The target is a DUF1320 domain-containing protein from Spirochaetota.

Target sequence: MYCQINDLFNQMDSESLKRYAGEAEDTGDEYIGRVESAISKASAEIDGYLLVKYAVPLSVSEKIYPMVVKIAVDFALFNVVSRRGFGKEANEQIIFERYKNGIEYLKKISGFSEQGKNSASSGGLPLIKSPEKMFNDWRGF

Starting nanobody, numbered sequentially like the target: QVQLVETGGGLVQPGGSLRLSCTASGFTFSYSNMTWYRQAPGKQRELVAVITSADGFANYTDSVRGRFTISRDNTKNMVYLQMNSLKPEDTAVYYCNVYGSESWGQGTQVTVSS

Folding the sequences together gives this model.
């Protein structure tokens, strides 16, 4: 894990995280487990970009480590917020832009390659669609 | 439970081509980074290629870059490895996997020999 739940609380208050990660049937802090799942998924996604050039999980001694931690927070927040589909709120758009910037940074540091194709999804990315359609693609949470 | 079935291996001459297929189940395939590994006799299993789930970004180890192409089909839960310009050094059992899993299929044998 490149980040922990407290790193997310530093960026978004617990009430907002609970609103995005909670369900109506929750009776306590069940949303915490969903936030931790979002963090775990963020770390696994990052490692796919690093895996060829770097030992994964990335060592704290690597020069890029602080940026990867920052990207992990951005990805985890994106995973939490996108559970409900994206609205047009300014904070949600910023979260989406940071997610996209993180992808571009990771591709740049991956050591080079031509991009492979998803043969079935050549019309779009499996996880990145228009904000109003992402909710259906995230049902794995 | 993660299940992986590799097919498409065989015997080819140097310079030849093969296309490996992997059928995956037991996890949400479209959200998972997929990998190919290979293991030659007496050697450790080594990474060959990765394809990310977010944007289908592919990367390769230097020994296969330019010769191998990884791809995926999310509607069929399949990942592929197109292997061109095969060399005797590519002789190995090839395995697909989902990143982070310790479950492995039986693999598929690729033998490159004149």
């Amino acid at each position: 894990m490149y980040c922990q739940i407290n790193d997310l609380f530093n960026q978004m208050d617990s009430e907002s995280l609970k609103r995005y990660a909670g369900e109506a049937e929750d009776t306590g802090d069940e949303y915490i487990g969903r936030v931790e799942s979002a963090i775990s998924k963020a770390s696994a996604e990052i490692d796919g970009y690093l895996l060829v050039k770097y030992a994964v999980p990335l060592s704290v001694s690597e020069k890029i480590y602080p940026m990867v931690v920052k990207i992990a927070v951005d990805f985890a927040l994106f995973n939490v917020v996108s559970r409900r589909g994206f609205g047009k709120e300014a904070n949600e758009q910023i979260i989406f832009e940071r997610y996209k910037n993180g992808i571009e940074y990771l591709k740049k540091i991956s050591g080079f390659s031509e991009q492979g194709k998803n043969s079935a999804s050549s019309g779009g990315l499996p996880l990145i669609k228009s904000p109003e359609k992402m909710f259906n693609d995230w049902r794995g949470f | 439970q993660v299940q992986l079935v590799e097919t498409g291996g065989g015997l080819v001459q140097p310079g030849g081509s093969l296309r490996l297929s992997c059928t995956a189940s037991g996890f949400t395939f479209s959200y998972s980074n997929m990998t190919w590994y290979r293991q030659a006799p007496g050697k450790q299993r080594e990474l060959v290629a990765v394809i990310t789930s977010a944007d289908g970004f592919a990367n390769y180890t230097d020994s296969v870059r330019g010769r191998f192409t990884i791809s995926r089909d999310n509607t069929k839960n399949m990942v592929y490895l197109q292997m061109n310009s095969l060399k005797p050094e590519d002789t190995a059992v090839y395995y697909c996997n989902v990143y982070g899993s310790e479950s492995w299929g039986q693999g598929t044998q690729v033998t490159v020999s004149s």

All structures here, and all judgments of whether a change helps binding, are computed rather than measured.

Introduced together into the starting binder, our baseline, S30V, D55T and F57Y are a large predicted setback, leaving no reliable binding pose. In CDR2, D55 hydrogen-bonds to target Y49 and forms a salt bridge with K107, while F57 rests against both and S110. Threonine cannot supply that charge, though the other changes may share the blame.

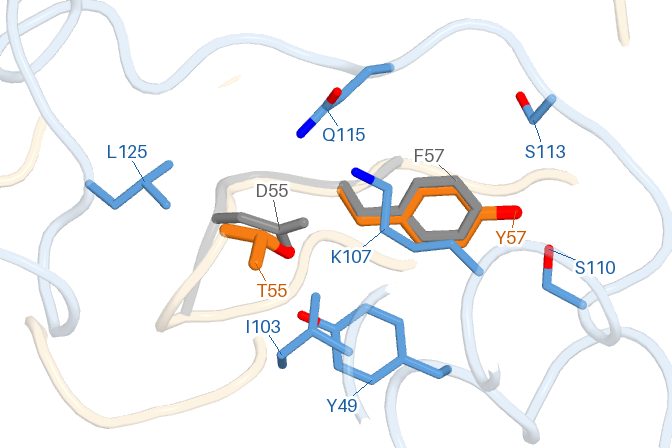
F57Y and D55T overlaid on the baseline pose near target Y49, K107 and S110, with old side chains gray, new ones orange and target residues blue. Each close-up shows one of several predicted models, with close polar atoms joined by dashes; only those that persist from model to model count as bonds in the text.

For Y31D, A58N and N59R, predicted binding heads sharply downward, and the fit becomes uncertain. Of the replaced residues, only CDR2's N59 has steady contacts, touching target V52 and hydrogen-bonding to the backbone of S110. Arginine may be too long to reproduce them.

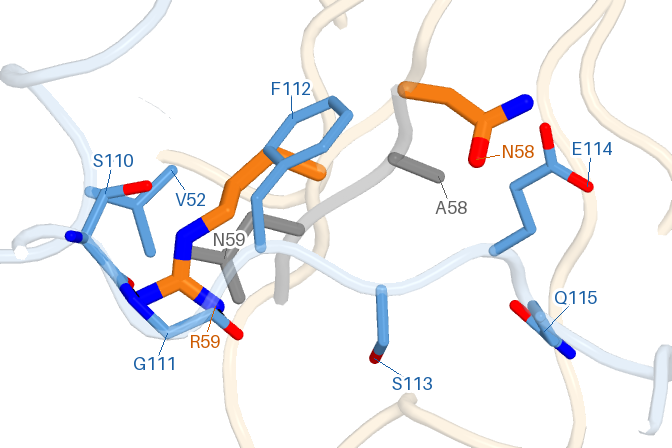
N59R and A58N near target V52, S110 and F112.

I read Y31H, F57I, A58V and Y99R as a heavy predicted loss, again without a dependable pose. Binder Y99, in CDR3, lies against target A44, L51 and V56 and hydrogen-bonds to D47. Arginine would bring charge into mostly nonpolar surroundings, while isoleucine removes the ring at binder position 57.

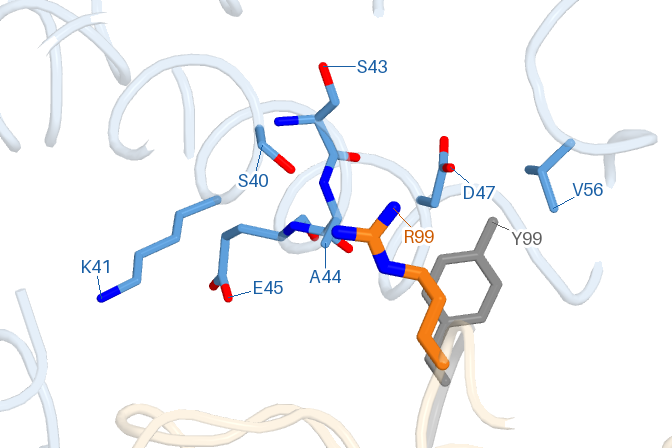
Y99R overlaid on the baseline pose near target A44, D47 and V56.

Together, D55G, A58T and Y99H set predicted binding far back, with no convincing complex. Glycine removes the side chain that pairs with target K107, and histidine offers a smaller, more polar ring to target L51 and V56. Either could matter.

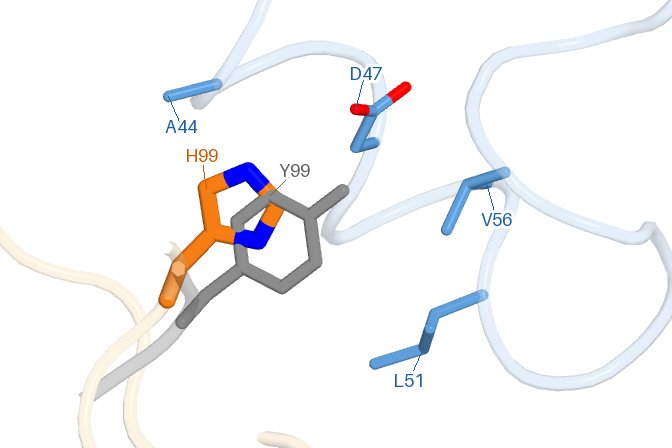
Y99H overlaid on the baseline pose near target A44, D47, L51 and V56.

With V50T, S53I and G56S in CDR2, the predicted direction is steeply down and the binder's placement is unclear. Binder V50 sits against target G48 and L51, whereas S53 only grazes E45 and G56 has no lasting contact. Threonine keeps valine's shape but adds a hydroxyl that this nonpolar spot may not satisfy.

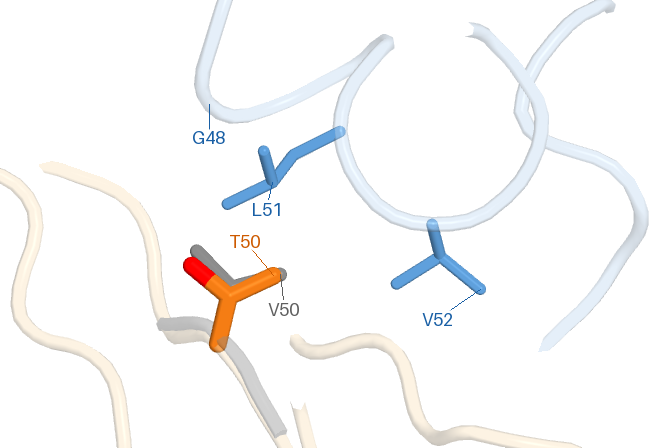
V50T overlaid on the baseline pose near target G48, L51 and V52.

As I see it, Y31N, N33D and N59R amount to a major predicted loss, with no trustworthy pose. In CDR1, N33 hydrogen-bonds to the backbone of target A44 and E45. Aspartate would put a negative charge near E45, and N59R again disturbs a working contact.

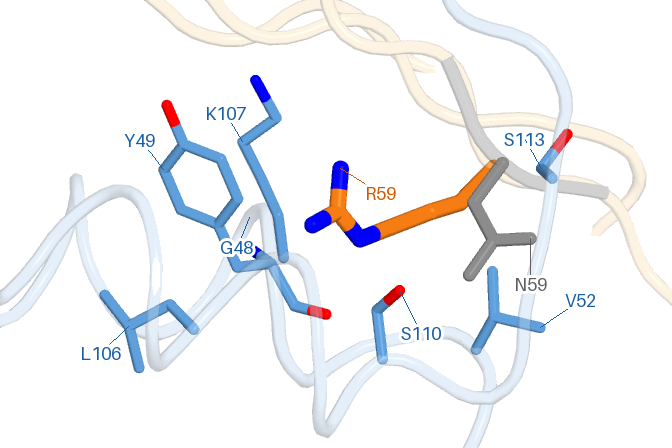
N59R overlaid on the baseline pose near target V52, K107 and S110.

Placed in CDR2, S53R, D55Y and G56R are a severe predicted setback and yield no settled pose. The loop gains bulk and positive charge while losing the partner of target K107, which plausibly spoils its fit.

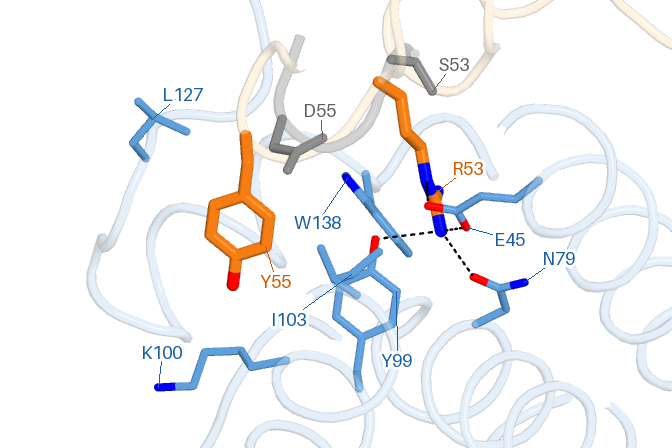
D55Y and S53R near target E45, Y99 and I103.

For N33L, T52F, A54D and D55G, expected binding falls a long way, and docking becomes unreliable. Binder T52 nestles against target G48 and Y49, hydrogen-bonding to the latter, and phenylalanine may not fit there. A54D also puts an acid near target E45, while the polar groups of binder N33 and D55 disappear.

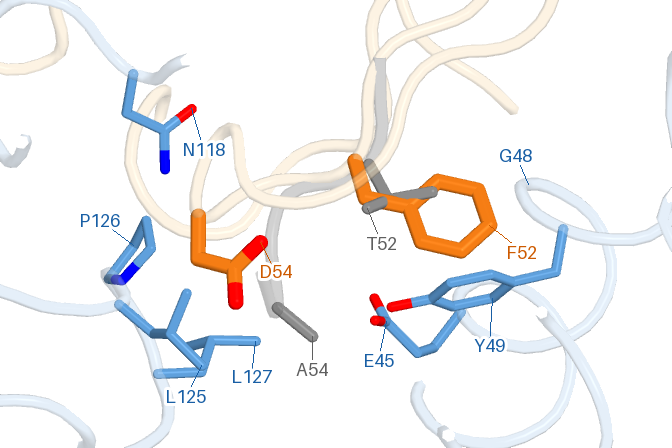
T52F and A54D overlaid on the baseline pose near target E45, G48 and Y49.

I count I51L alone as a predicted loss. Neither side chain at this CDR2 position steadily touches the target, yet the pose shifts. Binder N33 loses its hydrogen bond to target E45, T52 loses its bond to Y49, and F57 leaves S110. Binder I51 may therefore help position the loop.

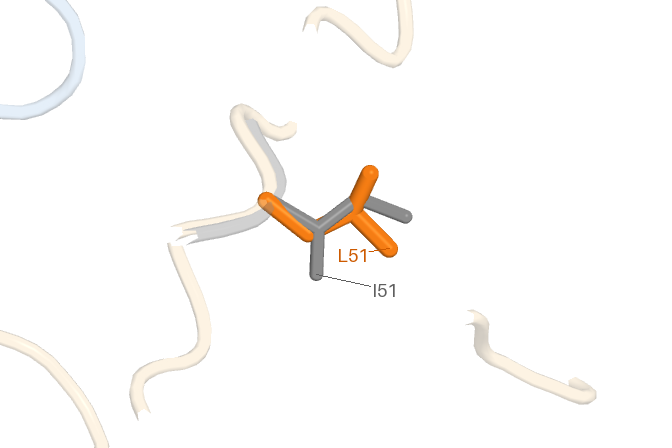
I51L, with the old binder overlaid on the new pose and no target residue close enough to draw.

Added to the baseline, Y31V, D55Y and A58Q are a large predicted setback, with no credible pose. Only D55 has steady contacts to lose, making its salt bridge to target K107 the natural suspect, though it is not tested alone.

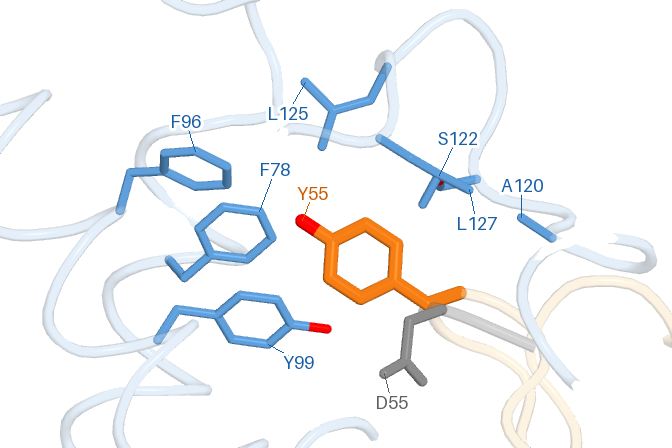
D55Y near target F78, F96 and Y99.

Under T52I, D55P, A58G and Y99D, predicted binding drops steeply and the pose is unresolved. The side chains that hydrogen-bond to target Y49 are gone, and the aspartate at binder position 99 would face target D47, inviting repulsion.

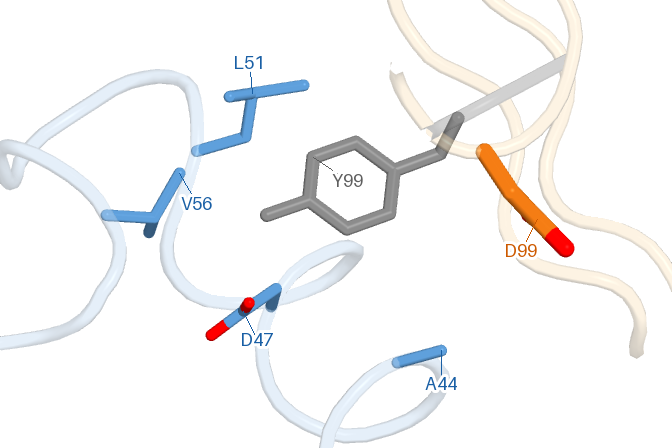
Y99D overlaid on the baseline pose near target A44, D47, L51 and V56.

To my eye, F57W is a predicted gain, and it becomes the baseline. Tryptophan meets the same target residues, Y49, K107 and S110, although the pose shifts and binder T52 loses its hydrogen bond to Y49. The larger ring probably covers this patch better. Notice that a candidate can improve while giving up a hydrogen bond.

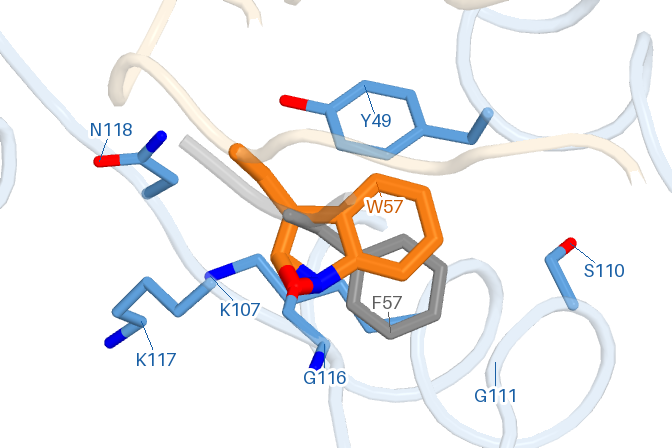
F57W near target Y49, K107 and S110.

Introduced into this new baseline, S30Y, I51M, S53E and D55N are a major predicted setback, leaving the pose in doubt. Asparagine resembles aspartate but lacks the charge to pair with target K107. Glutamate may also repel target E45, and the sensitive binder position 51 changes too.

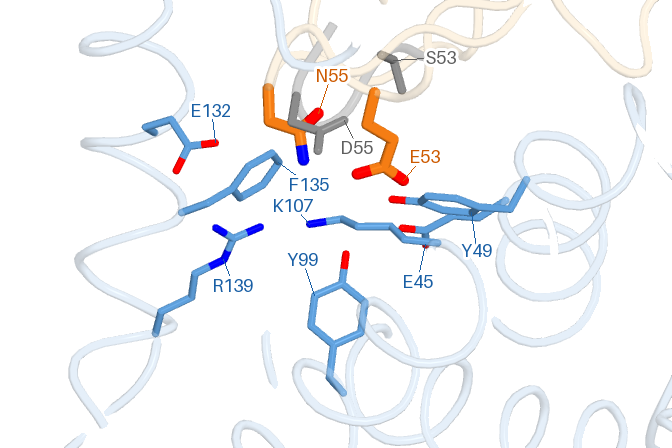
D55N and S53E near target E45, Y49 and K107.

For Y31F, N33P and Y99I, predicted binding moves upward, and all three are carried forward. In the baseline, binder Y31 hydrogen-bonds to the backbone of target D137; F31 instead leans on K41. Binder P33 gives up asparagine's backbone hydrogen bond to target A44 but fits against A44, E45 and G48. Binder I99 keeps contact with D47 and L51, without tyrosine's hydrogen bond or its reach to A44 and V56. The pose shifts, and binder S53 gains a hydrogen bond to E45. Compact nonpolar side chains may suit this helix, but no single change can take the credit.

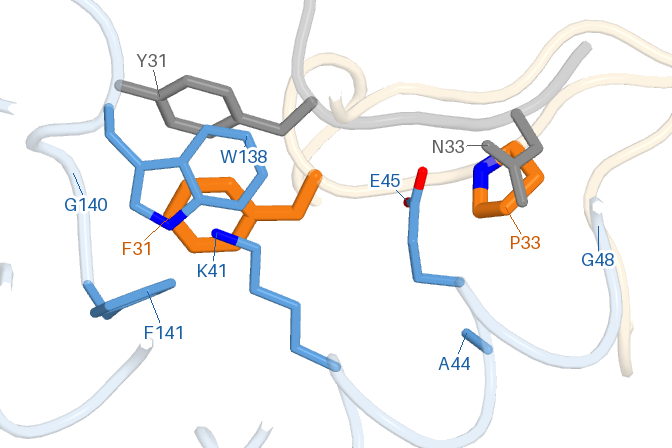
Y31F and N33P near target K41, A44, E45 and G48.

I take F31M, S53P, A54K and G100N as a predicted gain, and this candidate becomes the baseline. Binder M31 keeps target K41 and adds F141. Binder positions 53 and 54 give up their earlier hydrogen bonds to E45, but P53 rests against it, while K54 forms a salt bridge with it, hydrogen-bonds to N79 and touches W138. In CDR3, N100 hydrogen-bonds to target D47, where glycine had no steady contact. As the pose adjusts, binder T28 reaches K41, and I99 trades L51 for A44. Better pairing with the target's acids is a plausible explanation, though the changes are not separated.

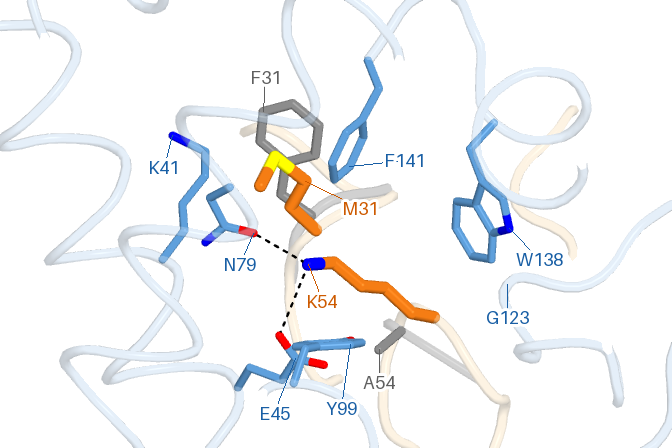
A54K and F31M near target K41, E45, N79, W138 and F141.

On its own, V50L is a setback for predicted binding, so valine stays. Leucine touches the same target residues, G48 and L51, so the contacts do not explain the result; the space may simply suit valine's shape.

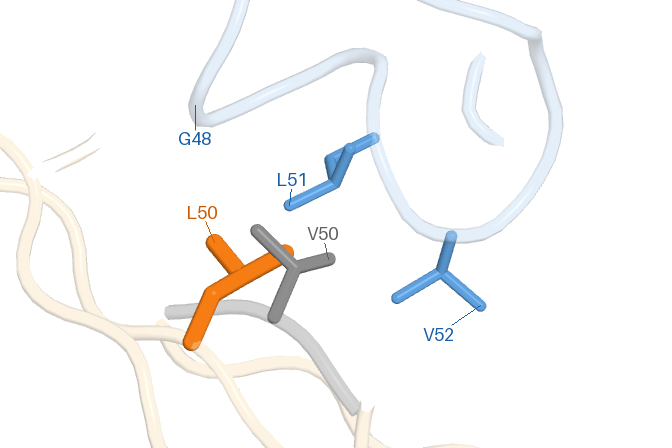
V50L near target G48, L51 and V52.

The best design carries Y31M, N33P, S53P, A54K, F57W, Y99I and G100N. It is predicted to bind far better than the start, with a confidently modelled interface.

Final sequence: QVQLVETGGGLVQPGGSLRLSCTASGFTFSMSPMTWYRQAPGKQRELVAVITPKDGWANYTDSVRGRFTISRDNTKNMVYLQMNSLKPEDTAVYYCNVINSESWGQGTQVTVSS

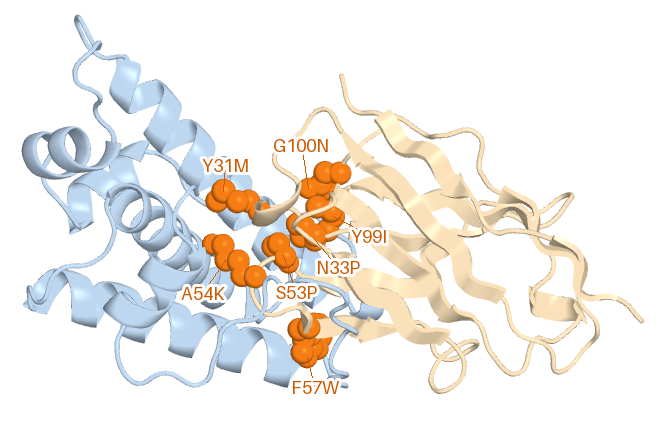
The final complex, with the target pale blue, the binder pale orange and side chains that differ from the start as orange spheres.

The predictions favor a binder that covers the target's helical stretch from K41 to V52 and the neighboring K107 and S110. Around target A44, G48, L51 and V52, they favor nonpolar side chains: binder P33, I99, V50 and framework L47. Binder M31 covers target K41 and F141, and P53 lies against E45. Tryptophan at binder position 57, over target Y49 and K107, is the one gain traced to a single change.

The favored polar partners are binder K54 for target E45, N100 for D47, D55 for Y49 and K107, and N59 for the S110 backbone. Avoid leucine at binder positions 50 and 51. On weaker evidence, because these changes always come in groups, also avoid replacing binder D55 or N59, enlarging T52, or placing acids near target E45 and D47.